An antibody Fv against a Pseudomonas AraC/XylS-type protein

We started with an antibody Fv whose heavy chain lay against a helical patch of the target, while its light chain met a neighbouring loop. That target was a Pseudomonas protein containing an AraC/XylS-type helix-turn-helix domain. All structures and binding outcomes here were computed predictions, not measurements.

Target sequence: MIAMASTHHDSTCAYHPPEAGSGASGGLAPWRERLAKQMILTHLAEGIPVARLAEACALSRSHFARAFKCTTGMTPQDWLRRQRLARAKELIRNSDLSLTRISLECGFYDQAHFSRLFTRLEGVNPMSWRLIGE

Starting design: VH: EVQLVQSGAEVKKPGSSVKVSCKASGGSFGYSLMSWVRQAPGQGLEWMGGILPVLDKTNYAQKFQGRVTITADESTSTAYMELSSLRSEDTAVYYCARLEADDDYIESVSWGQGTLVTVSS VL: NFMLTQPHSVSESPGKTVTISCTRSSGNIGIKHIYWYQQRPGSAPTTVIYRDDERPSGVPDRFSGSIDSSSNSASLTISGLKTEDEADYYCQSRDSSRGRMVFGGGTKLTVL

Here is the predicted structure of the unmutated complex.
Amino acid sequence: MIAMASTHHDSTCAYHPPEAGSGASGGLAPWRERLAKQMILTHLAEGIPVARLAEACALSRSHFARAFKCTTGMTPQDWLRRQRLARAKELIRNSDLSLTRISLECGFYDQAHFSRLFTRLEGVNPMSWRLIGE
Amino acid sequence: EVQLVQSGAEVKKPGSSVKVSCKASGGSFGYSLMSWVRQAPGQGLEWMGGILPVLDKTNYAQKFQGRVTITADESTSTAYMELSSLRSEDTAVYYCARLEADDDYIESVSWGQGTLVTVSS
Amino acid sequence: NFMLTQPHSVSESPGKTVTISCTRSSGNIGIKHIYWYQQRPGSAPTTVIYRDDERPSGVPDRFSGSIDSSSNSASLTISGLKTEDEADYYCQSRDSSRGRMVFGGGTKLTVL
């Protein structure tokens, strides 16, 4: 039930609660994972520094970054970028908002940057993606 | 400016198949959504499906799933719609429609001239 | 899934104004743009309004489109009606889930 289709299958990334005489190890405790992800989503458009995530989780910046990557398979910034893209896809599907408006609402620098990232990750520009639908 | 030219009328027997072509000129064929819409005599417009050629990705209306195949050939800028297991109810004019977009939204829809397919014994 | 409902027919005299309605059955009409097509007998449809209220090049400005959120409907208005405007008119929107074209049932415009 443990190792599944993810980019990070190492069993050393499973969260291990503290035991007598030793600290927690591996990935993020479930409550830290939920908190970090919630904070990232709440600050989707403006972004959130890794330092603030680490502070909220009562971890050093380096420890948080390692544990987050262990748990999710990616850095906090990569995870944010993926959430921004997911939100953009939702807006494309459920509205006729312009790409400029969608870019701004999702926290991208501008429409051109959004379009390049979208094309790299989806294999097609966002307008063509909007046309075909799902 | 954008023109869509469809293949000629066809008369078919029940149970057979028909393949209608739609050749596009102008614009960027690969990035256009090439859609198929039919119209039975005296009836309205009914969407059948479409293809985005650059991705070779198709969507079909549930009513036609399993009987329709839509393809595209970028080298000739031609989309195709094949409808199998024809019935008399499939007698209709079949249109291709080209949906194009710019950076922000869908700018235009262009229509082919239509292809009459008559299914009779 | 949603439907677009149009009156079956409308008629009006030359020089007058006619309005053809297009009502969306569920979900907000403003979610996706509305397109309007004219189809003369024996001919393919042609676009007369795109993106709710915009006209393609070559379409006279006596054709106009509008959205009314309160009645969840779109309207095509043709002023200065001419006999050449006699045709079937269809509204159309996109279904976000599959990118499909959703057509209204069509309205036959008769110019008497």
């Amino acid at each position: 039930m443990i190792a599944m289709a993810s980019t990070h299958h190492d069993s050393t990334c499973a969260y291990h609660p503290p035991e007598a005489g030793s600290g927690a190890s591996g990935g993020l405790a479930p409550w830290r994972e939920r908190l970090a992800k919630q904070m990232i989503l709440t600050h989707l458009a403006e972004g959130i520094p890794v330092a603030r995530l680490a502070e909220a989780c009562a971890l050093s910046r380096s420890h948080f970054a390692r544990a987050f990557k262990c748990t999710t398979g990616m850095t906090p910034q990569d995870w944010l970028r993926r959430q921004r893209l997911a939100r953009a896809k939702e807006l494309i599907r459920n509205s006729d908002l312009s790409l400029t408006r969608i870019s701004l609402e999702c926290g991208f620098y501008d429409q051109a940057h959004f379009s390049r990232l979208f094309t790299r990750l989806e294999g097609v520009n966002p307008m063509s993606w909007r046309l075909i639908g799902e | 400016e954008v023109q869509l030219v469809q293949s000629g009328a066809e008369v078919k027997k029940p149970g057979s198949s028909v393949k209608v072509s739609c050749k596009a000129s102008g614009g960027s064929f690969g990035y256009s959504l090439m859609s198929w819409v039919r119209q039975a005599p005296g009836q309205g417009l009914e969407w059948m499906g479409g293809i985005l050629p650059v991705l070779d990705k198709t969507n079909y209306a549930q009513k036609f799933q399993g009987r329709v195949t839509i393809t595209a050939d970028e080298s000739t800028s031609t989309a195709y719609m094949e409808l199998s297991s024809l019935r008399s109810e499939d007698t209709a004019v079949y249109y291709c429609a080209r949906l194009e977009a710019d950076d922000d939204y869908i700018e235009s829809v262009s229509w082919g001239q239509g292809t009459l397919v008559t299914v009779s014994s | 899934n949603f439907m677009l409902t149009q009156p079956h027919s409308v008629s009006e005299s030359p020089g007058k104004t006619v309005t053809i309605s297009c009502t969306r059955s569920s979900g907000n009409i403003g979610i996706k743009h509305i397109y309007w097509y004219q189809q003369r007998p024996g001919s393919a449809p042609t676009t007369v309004i795109y993106r709710d209220d915009e006209r393609p090049s070559g379409v006279p400005d006596r054709f106009s489109g509008s959205i009314d959120s309160s009645s969840n409907s779109a309207s095509l208005t043709i002023s200065g009606l001419k006999t050449e405007d006699e045709a079937d008119y269809y509204c159309q929107s996109r279904d976000s889930s599959r990118g499909r074209m959703v057509f209204g049932g069509g309205t036959k415009l008769t110019v008497l």

Numbering ran sequentially along each chain. Heavy-chain Leu33, Leu52, Ala101 and Ile106 covered the hydrophobic patch around target Met127, Leu131 and Ile132, while light-chain CDR-L1 gathered around target Asp96. Each mutant was made from the running best and compared with it.

1. The first mutant was heavy-chain L52W + N59P with light-chain S96R. Leu52 had rested against target Ser128 and Ile132, while Asn59 and Ser96 hydrogen-bonded to the target backbone at Ile132 and Arg93, respectively. Swapped into the running best, these changes severely impaired predicted binding. No reliable pose emerged. Tryptophan's bulk or proline's inability to donate a hydrogen bond may have contributed.

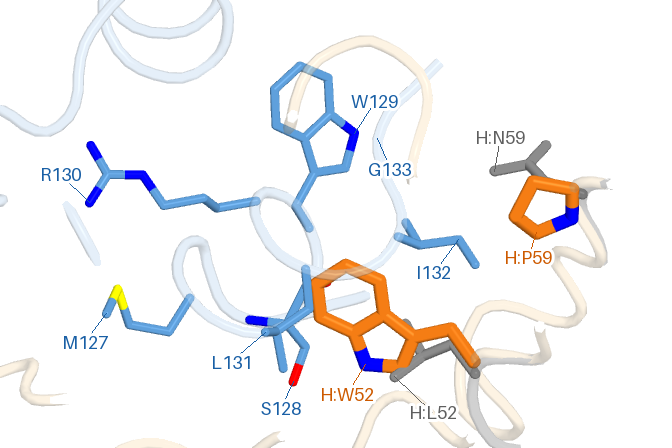
Heavy-chain L52W + N59P is overlaid on the earlier pose near target Ser128 and Ile132, with old side chains gray, new ones orange and target residues blue. Each close-up shows one of several predicted models, with close polar atoms joined by dashes; only those that persist from model to model count as bonds in the text.

2. Next came heavy-chain L52V + L99I with light-chain G99S. Leu52 had touched target Ser128 and Ile132, and the other two only grazed the area around target Leu131. In the prediction, the combination appeared to impair binding. Its placement was uncertain, so contacts could not explain why such modest substitutions hurt.

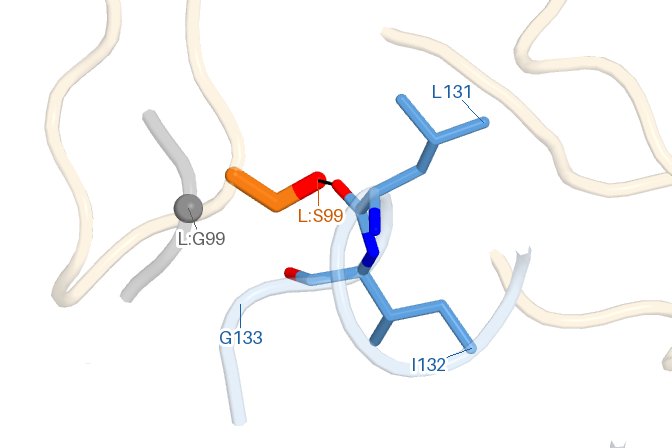
Light-chain G99S is shown with target Leu131, Ile132 and Gly133.

3. Heavy-chain Y31H + L55M came with light-chain G99I. Leu55 had leaned on target Val124, while Tyr31 and Gly99 brushed target Leu131 and nearby residues. In this mutant, predicted recognition of the target was far poorer than in the running best. There was no dependable pose, and no single mutation could be blamed.

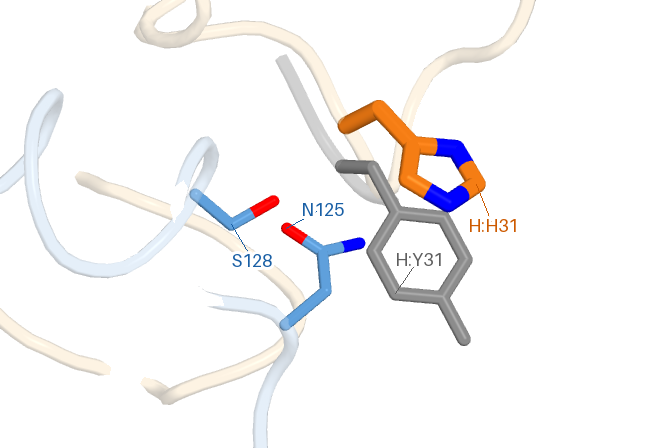
Heavy-chain Y31H is overlaid on the earlier pose beside target Asn125 and Ser128.

4. Light-chain I31R changed a CDR-L1 residue that lay against target Asn94 and shared a backbone hydrogen bond with target Asp96. Predicted affinity went down. The new contacts were unresolved, but a compact hydrophobic side chain may have supported this loop better than a long, charged one.

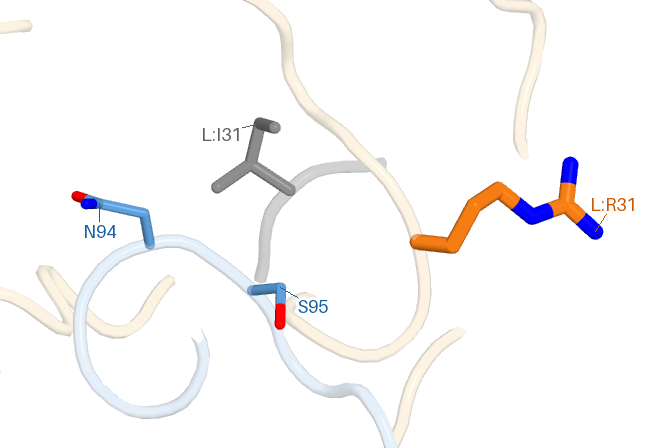
Light-chain I31R is overlaid on the earlier pose beside target Asn94 and Ser95.

5. In heavy-chain L33D + D103I + Y105D, the main contact at stake was that of Leu33 with target Leu131. Asp103 had only skimmed target Leu99 and Met127, and Tyr105 target Arg130. Against the running best, modelled binding was much weaker. No convincing pose formed. Placing a carboxylate against leucine was plausibly costly, though that mutation was not tested alone.

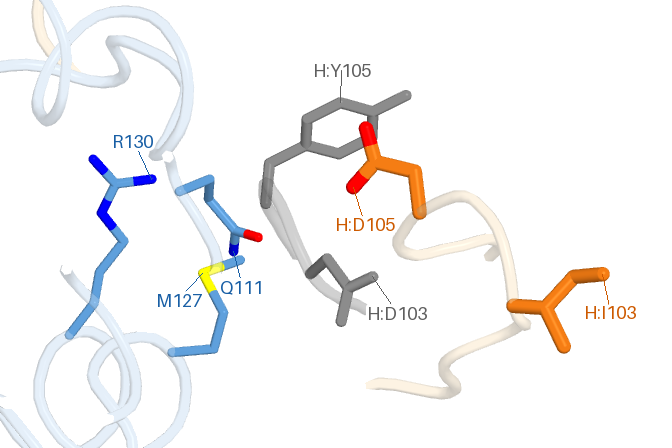
Heavy-chain D103I + Y105D is overlaid on the earlier pose near target Gln111, Met127 and Arg130.

6. Heavy-chain A101Y + D104L was combined with light-chain S96D. Ala101 had nestled against target Met127 and Leu131, while Asp104 and Ser96 hydrogen-bonded to the target backbone at Leu99 and Arg93, respectively. Introduced into the running best, these mutations sharply reduced predicted binding. The pose was uncertain, leaving crowding by tyrosine and lost hydrogen bonds as possibilities only.

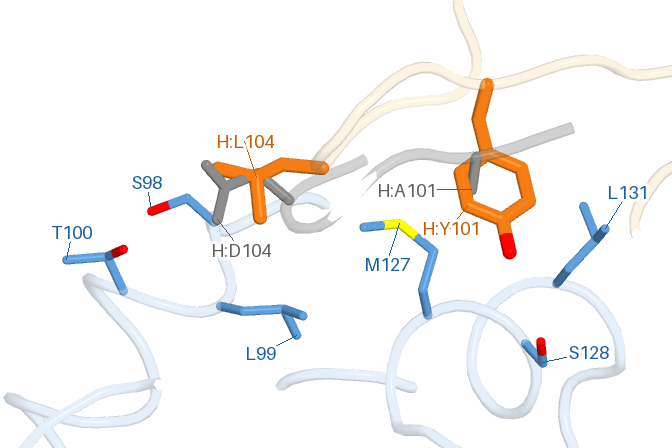
Heavy-chain A101Y + D104L is shown with target Leu99, Thr100, Met127 and Leu131.

7. Heavy-chain D104Y changed that CDR-H3 aspartate alone. It had touched target Ser98 and hydrogen-bonded with target Leu99 and Arg130. The mutation appeared to weaken computed binding. The Fv could not be placed reliably, but a small carboxylate probably suited the exposed target backbone better than a bulky ring did.

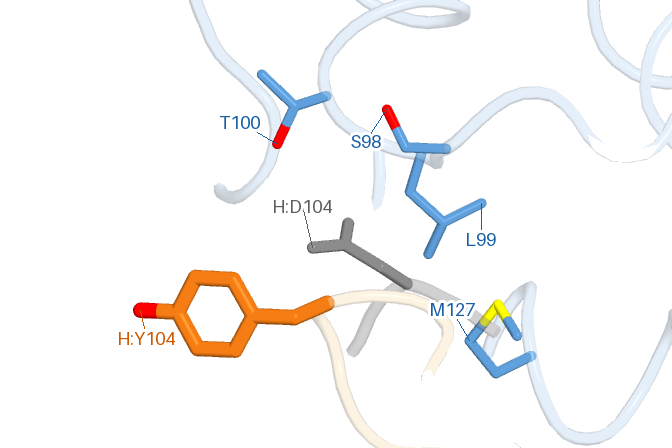
Heavy-chain D104Y is shown with target Ser98, Leu99, Thr100 and Met127.

8. Heavy-chain D103G removed the neighbouring side chain, which had made only glancing contact with target Leu99 and Met127. In this mutant, predicted recognition was greatly improved, and it became the running best. The Gly103 backbone hydrogen-bonded to target Gln111. Heavy-chain Asp104 gained bonds to the backbone of target Leu99 and Thr100 while losing its bond to Arg130, and heavy-chain Leu99 settled against target Leu131. Light-chain Lys32 lost a bond to target Ile92 but also its closeness to the like charge of target Arg130. Glycine's flexibility may have let CDR-H3 seat itself better.

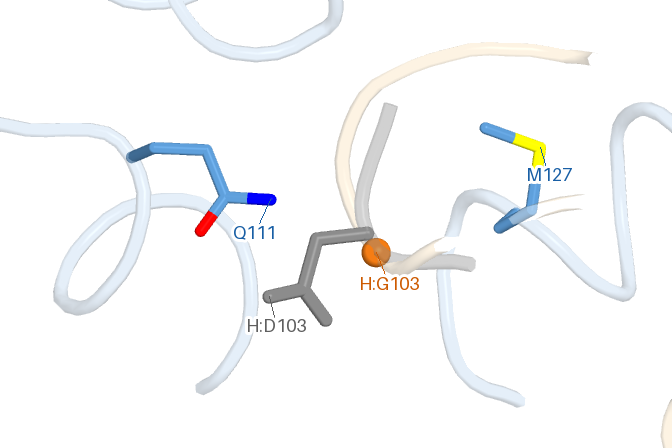
Heavy-chain D103G is shown with target Gln111 and Met127.

9. With heavy-chain D103G carried forward, light-chain H33E replaced a histidine that lay against target Asp96 and hydrogen-bonded to it through its backbone. Predicted affinity fell steeply. No trustworthy pose remained, but repulsion between glutamate and that aspartate was a likely cause.

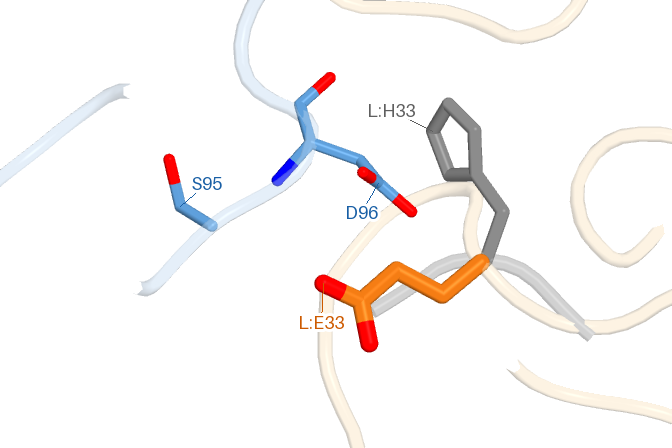
Light-chain H33E is overlaid on the earlier pose beside target Ser95 and Asp96.

10. Heavy-chain Y31N + D104L + Y105T followed. Tyr31 had been peripheral, Asp104 hydrogen-bonded to target Leu99 and Thr100, and Tyr105 rested on target Ser98. Compared with the running best, predicted binding was far weaker. The pose was unresolved. Loss of the aspartate's bonds would fit the earlier replacements there, although either tyrosine could also have mattered.

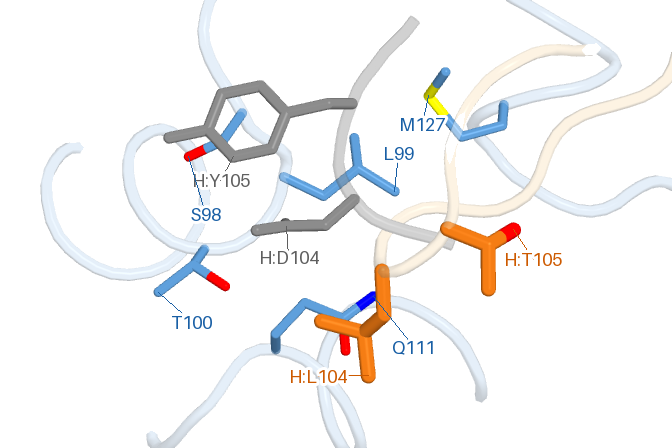
Heavy-chain D104L + Y105T is shown with target Ser98, Leu99 and Thr100.

11. Light-chain S96E altered a CDR-L3 serine that sat against target Arg93. Swapped into the running best, it badly impaired predicted binding. No clear pose emerged. Despite the nearby arginine, glutamate may have been too large, or too close to acidic target Asp96 and Glu134.

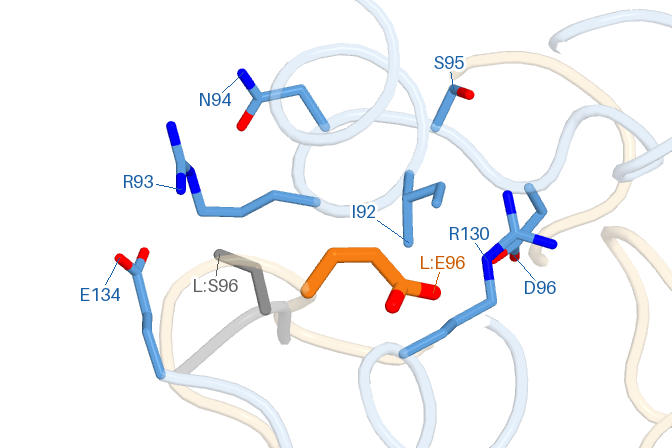
Light-chain S96E is overlaid on the earlier pose near target Arg93, Asp96 and Glu134.

12. Heavy-chain G103D + I106L came with light-chain K32N. Gly103 had bonded to target Gln111, Ile106 had touched target Arg130 and Leu131, and Lys32 had formed a salt bridge with target Asp96. The combination appeared to improve predicted binding and became the running best. The restored Asp103 kept the backbone bond to Gln111, so that contact did not require glycine. Leu106 lay against target Asp96, Met127 and Arg130, and Asn32 hydrogen-bonded to Asp96. Heavy-chain Leu33 and Leu52 each now reached both target Leu131 and Ile132, though light-chain Gly99 lost a backbone bond to Ile132. Broader packing and a neutral partner for a loop flanked by arginines may have helped, but the mutations were not tested separately.

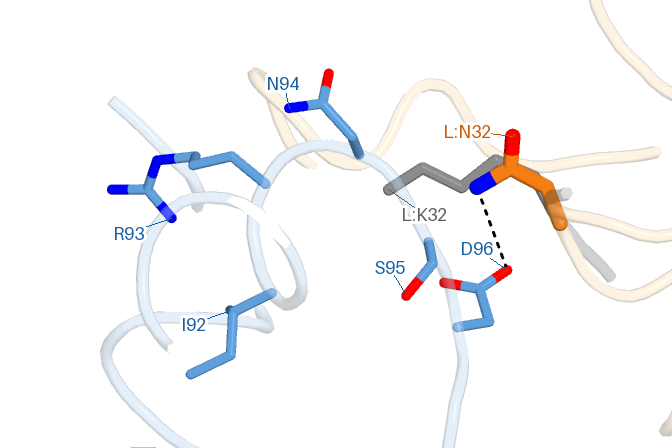
Light-chain K32N is shown with target Arg93, Ser95 and Asp96.

13. On that background, heavy-chain L99Y enlarged a CDR-H3 residue touching target Leu131. Predicted affinity went down. Tyrosine kept the contact, and heavy-chain Leu106 gained one with Leu131, but heavy-chain Leu52 and Ala101 lost theirs. Light-chain Arg94 also came close to target Arg130. The ring probably disturbed its neighbours' fit.

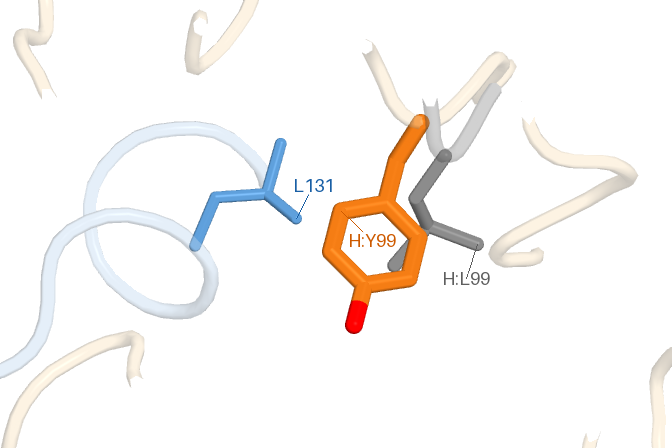
Heavy-chain L99Y is shown with target Leu131.

14. Heavy-chain K57Y + A101M was combined with light-chain S97Y. Lys57 had contacted target Ile132 and Gly133, Ala101 target Met127 and Leu131, and Ser97 the backbone of target Glu134. Against the running best, modelled binding was weaker. Those contacts survived, and Tyr97 added others with target Arg93, Asn94 and Glu134. However, heavy-chain Leu33, Leu52 and Asn59 all lost hold of target Ile132, suggesting that the added bulk displaced more useful contacts.

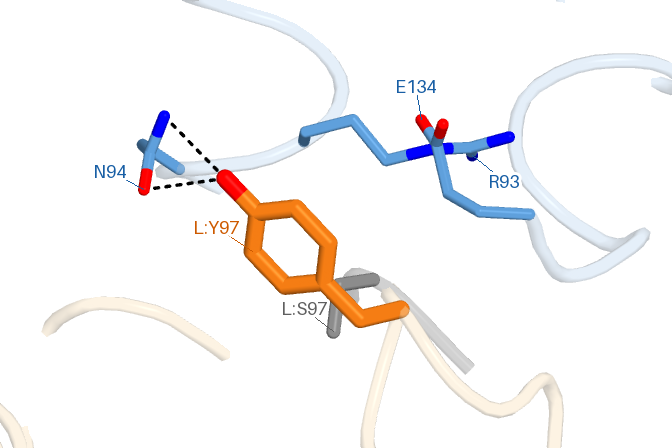
Light-chain S97Y is shown with target Arg93, Asn94 and Glu134.

The best design overall was mutant 12. With heavy-chain Asp103 restored, it differed from the start only by heavy-chain I106L + light-chain K32N. Its predicted binding was far better than the start's, and its interface was modelled with moderate confidence.

Final design: VH: EVQLVQSGAEVKKPGSSVKVSCKASGGSFGYSLMSWVRQAPGQGLEWMGGILPVLDKTNYAQKFQGRVTITADESTSTAYMELSSLRSEDTAVYYCARLEADDDYLESVSWGQGTLVTVSS VL: NFMLTQPHSVSESPGKTVTISCTRSSGNIGINHIYWYQQRPGSAPTTVIYRDDERPSGVPDRFSGSIDSSSNSASLTISGLKTEDEADYYCQSRDSSRGRMVFGGGTKLTVL

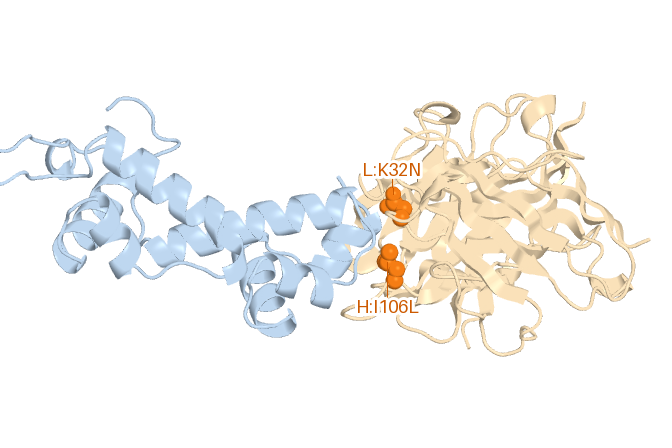
The final complex is shown with the target pale blue, the binder pale orange and side chains that differ from the start as orange spheres.

So what did this target want? Over target Met127, Leu131 and Ile132, the predictions favored aliphatic side chains of modest size: heavy-chain Leu33, Leu52, Leu99, Ala101 and Leu106, with Asn59 bonding to the target backbone alongside. They favored a small hydrogen-bond acceptor, heavy-chain Asp104, against target Leu99 and Thr100, while heavy-chain position 103 could reach target Gln111 as either glycine or aspartate. Around target Asp96, they favored hydrophobic light-chain Ile31 and polar light-chain Asn32, His33 and Ser96, with light-chain Arg94 supplying a salt bridge. They argued against acidic residues at light-chain positions 33 and 96, arginine at light-chain position 31, bulky replacements for heavy-chain Asp104, and extra bulk around the hydrophobic patch, even when it brought new contacts.